The target is a phospholipase D-like domain-containing protein from Lachnospiraceae, possibly a single domain of it.

Target sequence: MHNDKQTANAIYDGDNYAENYHKDLLDANKNIIISSPAISGTKVYELINLLKEKQLSGVQITIVTWAPDSYGFGDAAYWMQLHEEMRKAGFYIKTVEESCERFAVIDQEVVWYGNINLLAKDKVDDSIMRVLSKEIASELMEITFGDNG

The binder is an antibody Fv, starting from these sequences: VH: DVQLQESGPSLVKPSQTLSLTCSVTGDSISSNVWSWIRKFPGNRLEYMGYVDQKGRTNYNPSLKSRISITRDTSKNQYYLDLNSVTTEDTATYYCANYILKYWGQGTLVTVSA VL: DIVLTQSPATLSVTPGNSVSLSCRASQSVDDDLHWYQQKSHESPRLLIKFIKFLHSGIPSRFSGSGSGTDFTLSINSVETEDFGMYFCQQFSKSPLTFGGGTKLEIK

Predicted structure:
């Protein structure tokens, strides 16, 4: 039944979060916001492929990540091209230059929050919490997209 | 669709500068990272360098004192200059974007006395 | 420089059979490895991005696998249009480098 959303709040690790995270992404009907300071080509293309039908059906997908010059030592051209591939897939990109939180918010109510970079390779020891909470979702969105002031 | 086309001389004398132009259509050159690649006789490919959206360059160290990549955003073109060529620079030269998704058709440049 | 060693240098195959082409890196390139095809008198064509993701328009008989330093391009049921050169390329560290290529030819 499509109204049987995953209601369990739980803590996951890098080995076991992906199945439930992907299910939540595929169940999205309004919007998806993914904040990941680190990104990798594999994870970016996994996401693009996973969400192609959702994007085409009108679900708004926004990626929050570092500006290309803010990824540290290395080649800004690499990051610029990954951002461009996401834009061409129809994703909106918001860049930050300093701090970047690690979370996903789906339909303004399903929250994945922790220390796993959702668009980069996982570390086995990292953890991430799933909660169903419009209140926490709203707080994260205000922190991320709110005015300076 | 994005299309790239190389142009320039097919024959260059040793010690001269090899100069090539890449004309880009279907995208603004200020929106992407643009590269030069060459293929030697014997099928060896070499990534020569690129110019990014802010006009910054990155060159293969093997070419560092001889190579210059520039662009003209008003003409939607970018350029390769390779100084002091020798017969070892004979190759087919390609323009392409950074991740090598779009390629020009290639232009053979022969360096010969 | 990161050296990419492709093997075999030449692979002869009868159409309809399957093949695997190897690319080995001198140090880890993470997931930053692409595969290209180049036929005679043509420009290289991007086949596979980031180890395993098919580029748009590439037939599903092509696939890629591997991690770190050891990568494979597989072609299931080779067709006559598949003959030509295949190159791997890393962009993990500058300078960006290509493998020496594998020639796929008709047996």

The site is mostly helical, spanning G41 to N49 and D69 to K88. Heavy- and light-chain residues carry the prefixes H: and L:, target residues have none, and numbering is sequential along each chain. All structures and binding effects here are computed predictions, not experimental findings.

## H:L100G

Problem: What happens when glycine replaces this CDR-H3 leucine?

Solution: Predicted binding is improved, and H:L100G is carried forward. Neither residue touches the target steadily, and L:K52 loses its salt bridge with E46, so contacts do not explain the gain. Glycine may let the loop settle more comfortably.

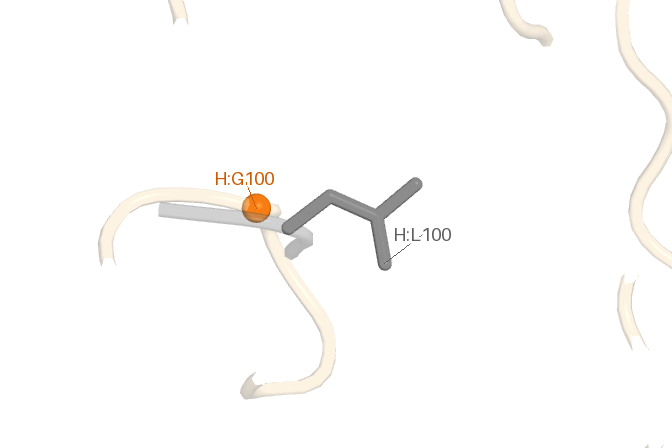
H:L100G, with the old side chain gray and the new orange; target residues, blue in the close-ups, are too distant to appear. These views use one predicted model apiece and draw its polar contacts as dashes; only those that persist from model to model count as bonds in the text.

## H:V33I/H:N97F/H:Y98L/H:Y102F

Problem: How do these hydrophobic substitutions in CDR-H1 and CDR-H3 fare?

Solution: The modelled interface deteriorates sharply, and the variant is dropped. The pose shifts: H:Y98 lay against A77, Y78 and Q81, whereas leucine meets M80, Q81 and E84. Hydrogen bonds from H:N32 and the H:V33 backbone to Q81, and from H:Y102 to K88, disappear. New contacts, including H:F97 against E84, evidently cannot compensate, though no single substitution can be blamed.

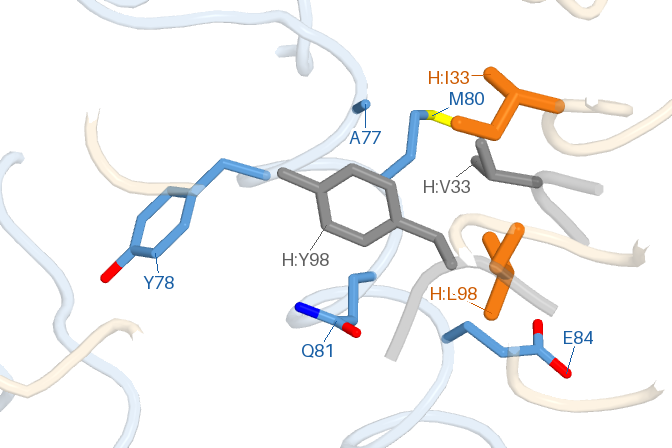
H:Y98L and H:V33I with A77, Y78, M80, Q81 and E84.

## L:S94Q

Problem: What does a longer polar side chain do in CDR-L3?

Solution: Predicted binding is essentially unchanged, so serine stays. Glutamine keeps the hydrogen bond to D75 and adds packing there, while L:F91 loses contact with Y78, perhaps an even trade.

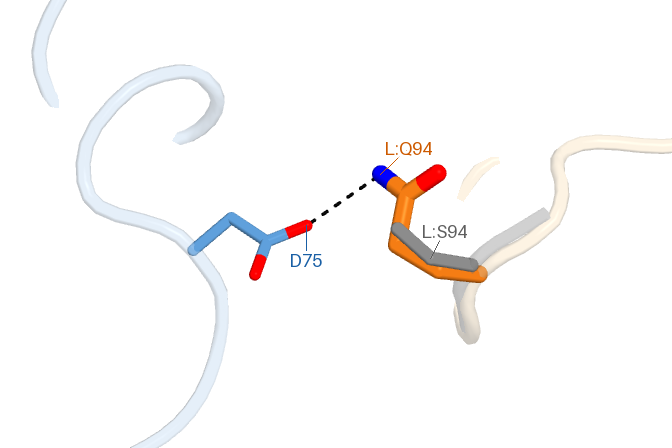
L:S94Q with D75.

## H:Q53T/H:I99F

Problem: What follows from threonine in CDR-H2 and phenylalanine in CDR-H3?

Solution: The modelled interaction gets stronger, and both are kept. Threonine rests on M80 as glutamine did. H:I99 touched Q81 and E85; phenylalanine also reaches Y78 and L82, although L:F50 gives up L82. A broad ring covering this partly hydrophobic patch is a plausible cause, but the substitutions are not tested separately.

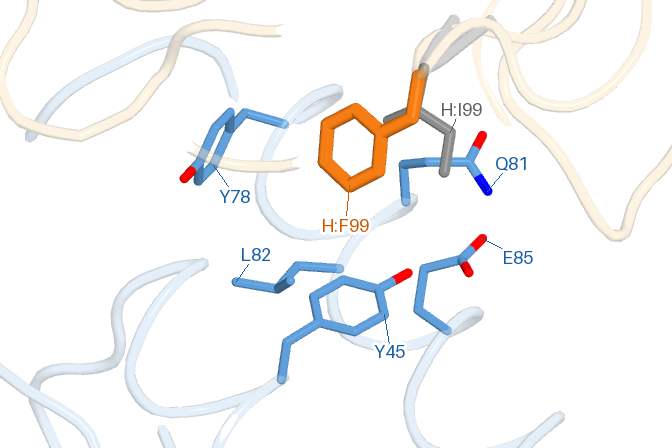
H:I99F with Y45, Y78, Q81, L82 and E85.

## H:S31M/H:K101L/H:Y102L/L:S94I

Problem: What if these CDR-H1, CDR-H3 and CDR-L3 positions all become nonpolar?

Solution: The modelled interface holds about level, and nothing is adopted. Packing replaces both the H:K101 salt bridge with E85 and the L:S94 hydrogen bond to D75, while H:V33 gains contact with M80. H:M31 and H:L102 only graze the target, like their predecessors. The added packing may offset the lost polar bonds.

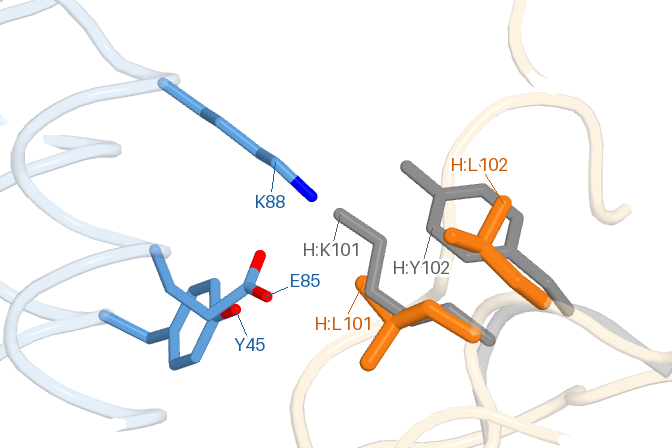
H:K101L and H:Y102L with Y45, E85 and K88.

## H:S31D

Problem: How does a negative charge fare in CDR-H1?

Solution: Predicted binding stays much the same, and serine remains. It only brushes Q81, E84 and K88. Aspartate sits near the like-charged E84 without evident cost, perhaps because the position is peripheral.

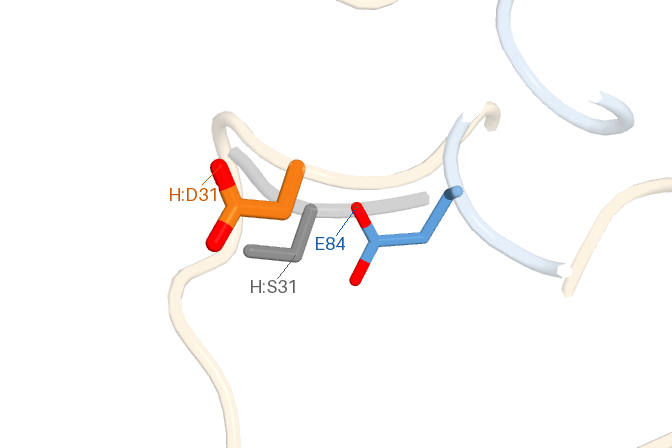
H:S31D with E84.

## H:S31Q/L:D32H

Problem: What about glutamine at that position, together with histidine in CDR-L1?

Solution: The modelled interaction hardly changes, so neither is kept. Glutamine merely skims E84. Histidine preserves the aspartate's hydrogen bond and packing with Y78, suggesting that a negative charge is unnecessary here. Nearby, L:D31 stops packing against T42.

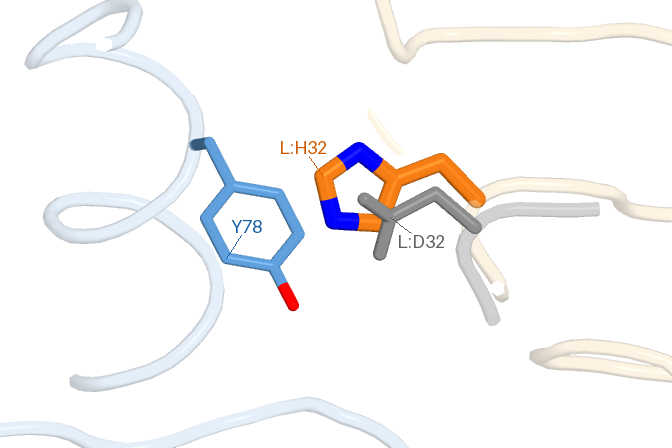
L:D32H with Y78.

## H:S31D/H:D52G/H:Y98W/L:F50P

Problem: What comes of changing all three heavy-chain CDRs and CDR-L2 together?

Solution: Predicted binding is far weaker, and the variant is discarded. No reliable pose emerges, so new contacts cannot be read. Previously H:D52 met M80, H:Y98 met A77, Y78 and Q81, and L:F50 covered G41, T42, Y45 and Y78. Since H:S31D alone is neutral, disturbing some of this packing is the likelier cause.

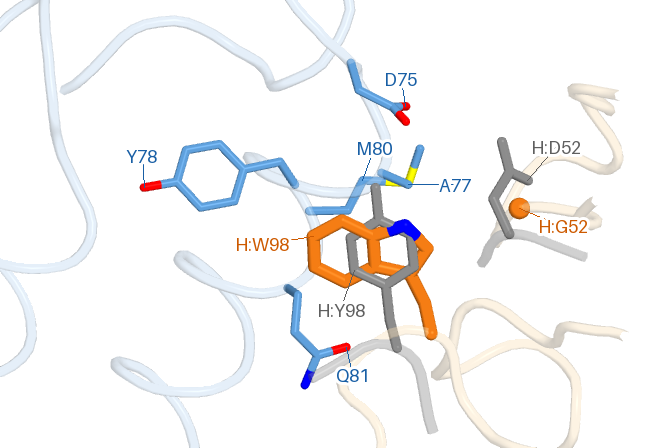
H:Y98W and H:D52G with D75, A77, Y78, M80 and Q81.

## H:Y98D

Problem: What does aspartate do in place of this CDR-H3 tyrosine?

Solution: The modelled interaction gets much weaker, so tyrosine stays. Aspartate retains contact with Q81 but loses A77 and Y78, and brings negative charge near E85. The H:V33 backbone bond to Q81 and the H:D27 salt bridge with K88 also go. This lone substitution suggests that the tyrosine's fit anchors the interface, with repulsion possibly adding to the loss.

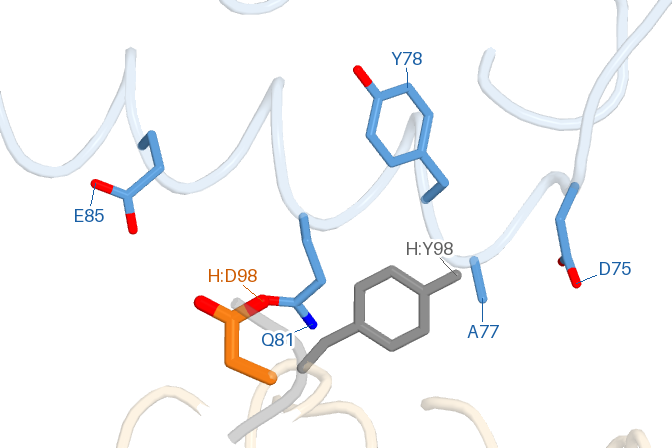
H:Y98D with D75, A77, Y78, Q81 and E85.

## L:F91Y

Problem: What is the effect of adding a hydroxyl to this CDR-L3 ring?

Solution: Predicted binding is effectively unchanged, and the substitution is not retained. Either ring leans on Y78, and the hydroxyl finds no target hydrogen bond.

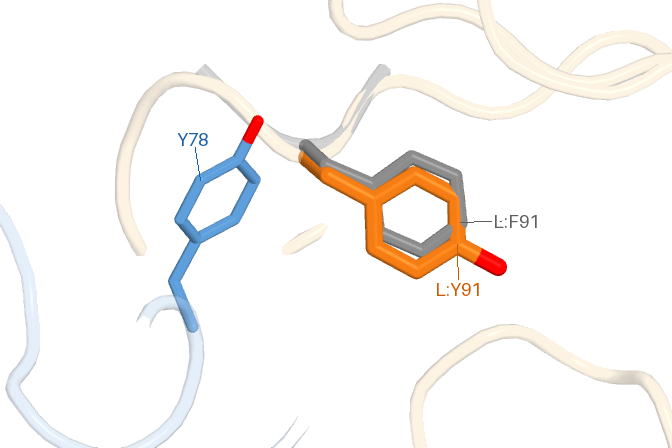
L:F91Y with Y78.

## H:D52V

Problem: How does valine compare with aspartate in CDR-H2?

Solution: The modelled interface deteriorates, so aspartate remains. Valine keeps contact with M80 and adds A77, but L:S94 loses its hydrogen bond to D75. The branched side chain may nudge the fit, although the contacts leave the cause uncertain.

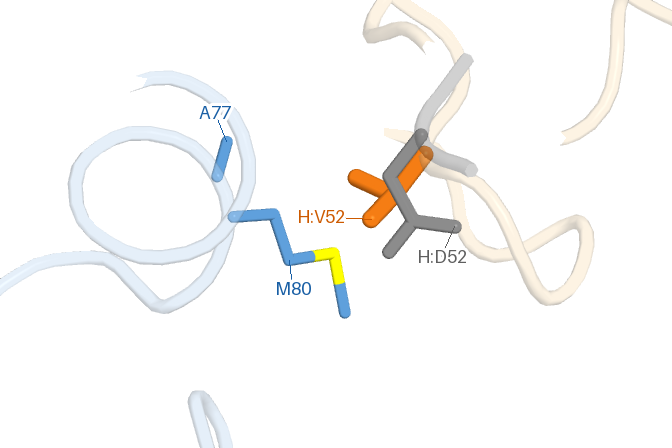
H:D52V with A77 and M80.

## H:R56S

Problem: What happens when this CDR-H2 arginine shrinks to serine?

Solution: Predicted binding holds steady, and the best design so far keeps arginine. Serine loses the salt bridge with D69 and makes no lasting target contact. That bridge apparently adds little, perhaps because H:K54 also pairs with D69.

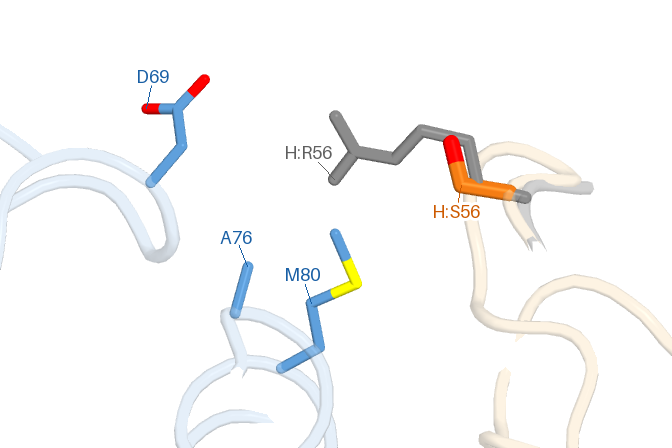
H:R56S with D69, A76 and M80.

## H:N32Q/L:D31G/L:F91L/L:S92H

Problem: How does this combination across CDR-H1, CDR-L1 and CDR-L3 perform?

Solution: Predicted binding is stronger, and the whole set is carried forward. Glutamine keeps the asparagine's hydrogen bond to Q81 while its packing moves from Q81 to E84. L:G31 gives up a hydrogen bond and packing with T42, L:L91 loosens contact with Y78, and neither serine nor histidine at L:92 engages the target steadily. These contacts do not clearly explain the gain, which belongs to the group.

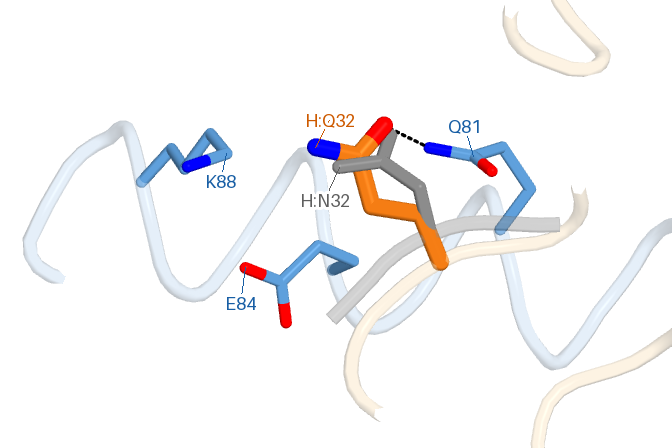
H:N32Q with Q81, E84 and K88.

## H:Y98K/H:F99N

Problem: What if lysine and asparagine replace the neighbouring CDR-H3 rings?

Solution: Predicted binding is greatly reduced, and both rings stay. The variant has no dependable pose. Together the rings covered A77, Y78, Q81, L82 and E85, a surface that these polar side chains probably cannot fill, even though lysine could in principle pair with an acid.

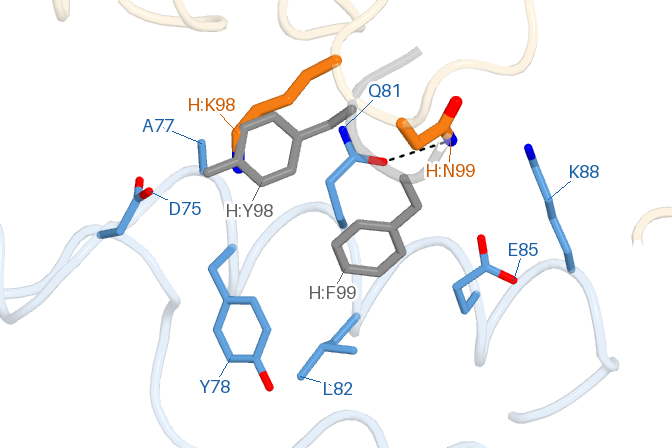
H:Y98K and H:F99N with D75, A77, Y78, Q81, L82, E85 and K88.

## H:T53Y/H:K101Y

Problem: How do tyrosines fare at these CDR-H2 and CDR-H3 positions?

Solution: The modelled interaction gets weaker, and the pair is dropped. H:Y53 meets M80 as threonine did, but H:K54 loses its contact there. H:Y101 still lies against E85 and trades the salt bridge for a hydrogen bond to Y45. An earlier variant lost that bridge without net cost, so ring bulk at either position may contribute.

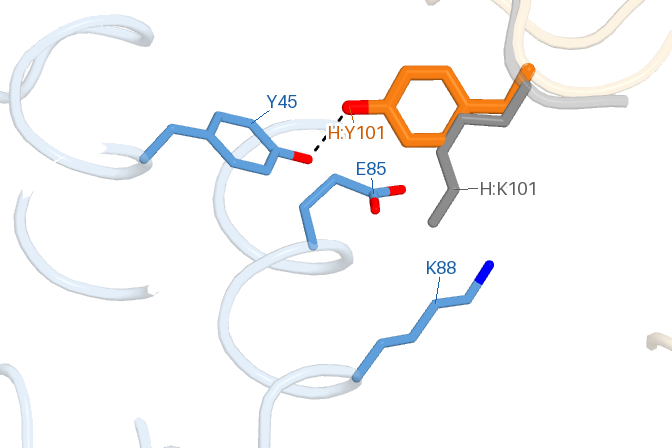
H:K101Y with Y45, E85 and K88.

## What this target wants

The best design overall combines H:N32Q/H:Q53T/H:I99F/H:L100G with L:D31G/L:F91L/L:S92H. Its predicted binding is far stronger than the starting design's, with a confidently modelled interface.

Final sequences: VH: DVQLQESGPSLVKPSQTLSLTCSVTGDSISSQVWSWIRKFPGNRLEYMGYVDTKGRTNYNPSLKSRISITRDTSKNQYYLDLNSVTTEDTATYYCANYFGKYWGQGTLVTVSA VL: DIVLTQSPATLSVTPGNSVSLSCRASQSVDGDLHWYQQKSHESPRLLIKFIKFLHSGIPSRFSGSGSGTDFTLSINSVETEDFGMYFCQQLHKSPLTFGGGTKLEIK

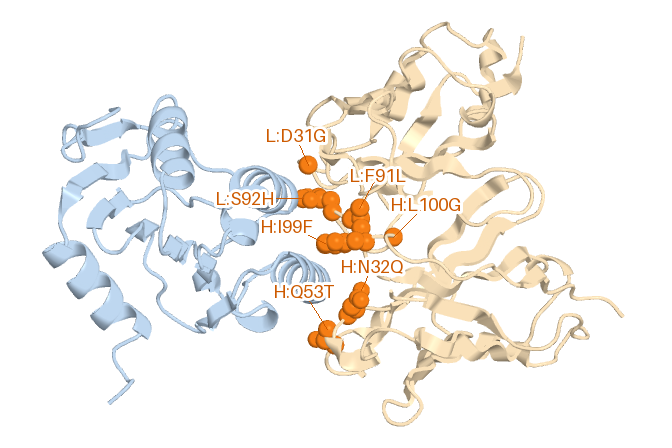
The final complex, with the target pale blue, the binder pale orange and side chains that differ from the start as orange spheres.

The predictions favor aromatic packing on the helix from A77 to E85: tyrosine at H:98 and, with less direct evidence, phenylalanine at H:99, followed by glycine at H:100. L:F50 and L:F53 cover the surface around T42 and Y45, though neither is tested alone. Around this core, the favored design hydrogen-bonds to Q81 through H:Q32 and the H:V33 backbone, to Y78 through L:D32 and to D75 through L:S94, and pairs H:K101 with E85.

H:31, H:56, L:32, L:91 and L:94 appear tolerant of the changes tried. The predictions argue against replacing H:Y98, as every variant that does so fares far worse, against valine at H:52, and against paired tyrosines at H:53 and H:101. Extra contacts alone do not ensure stronger predicted binding.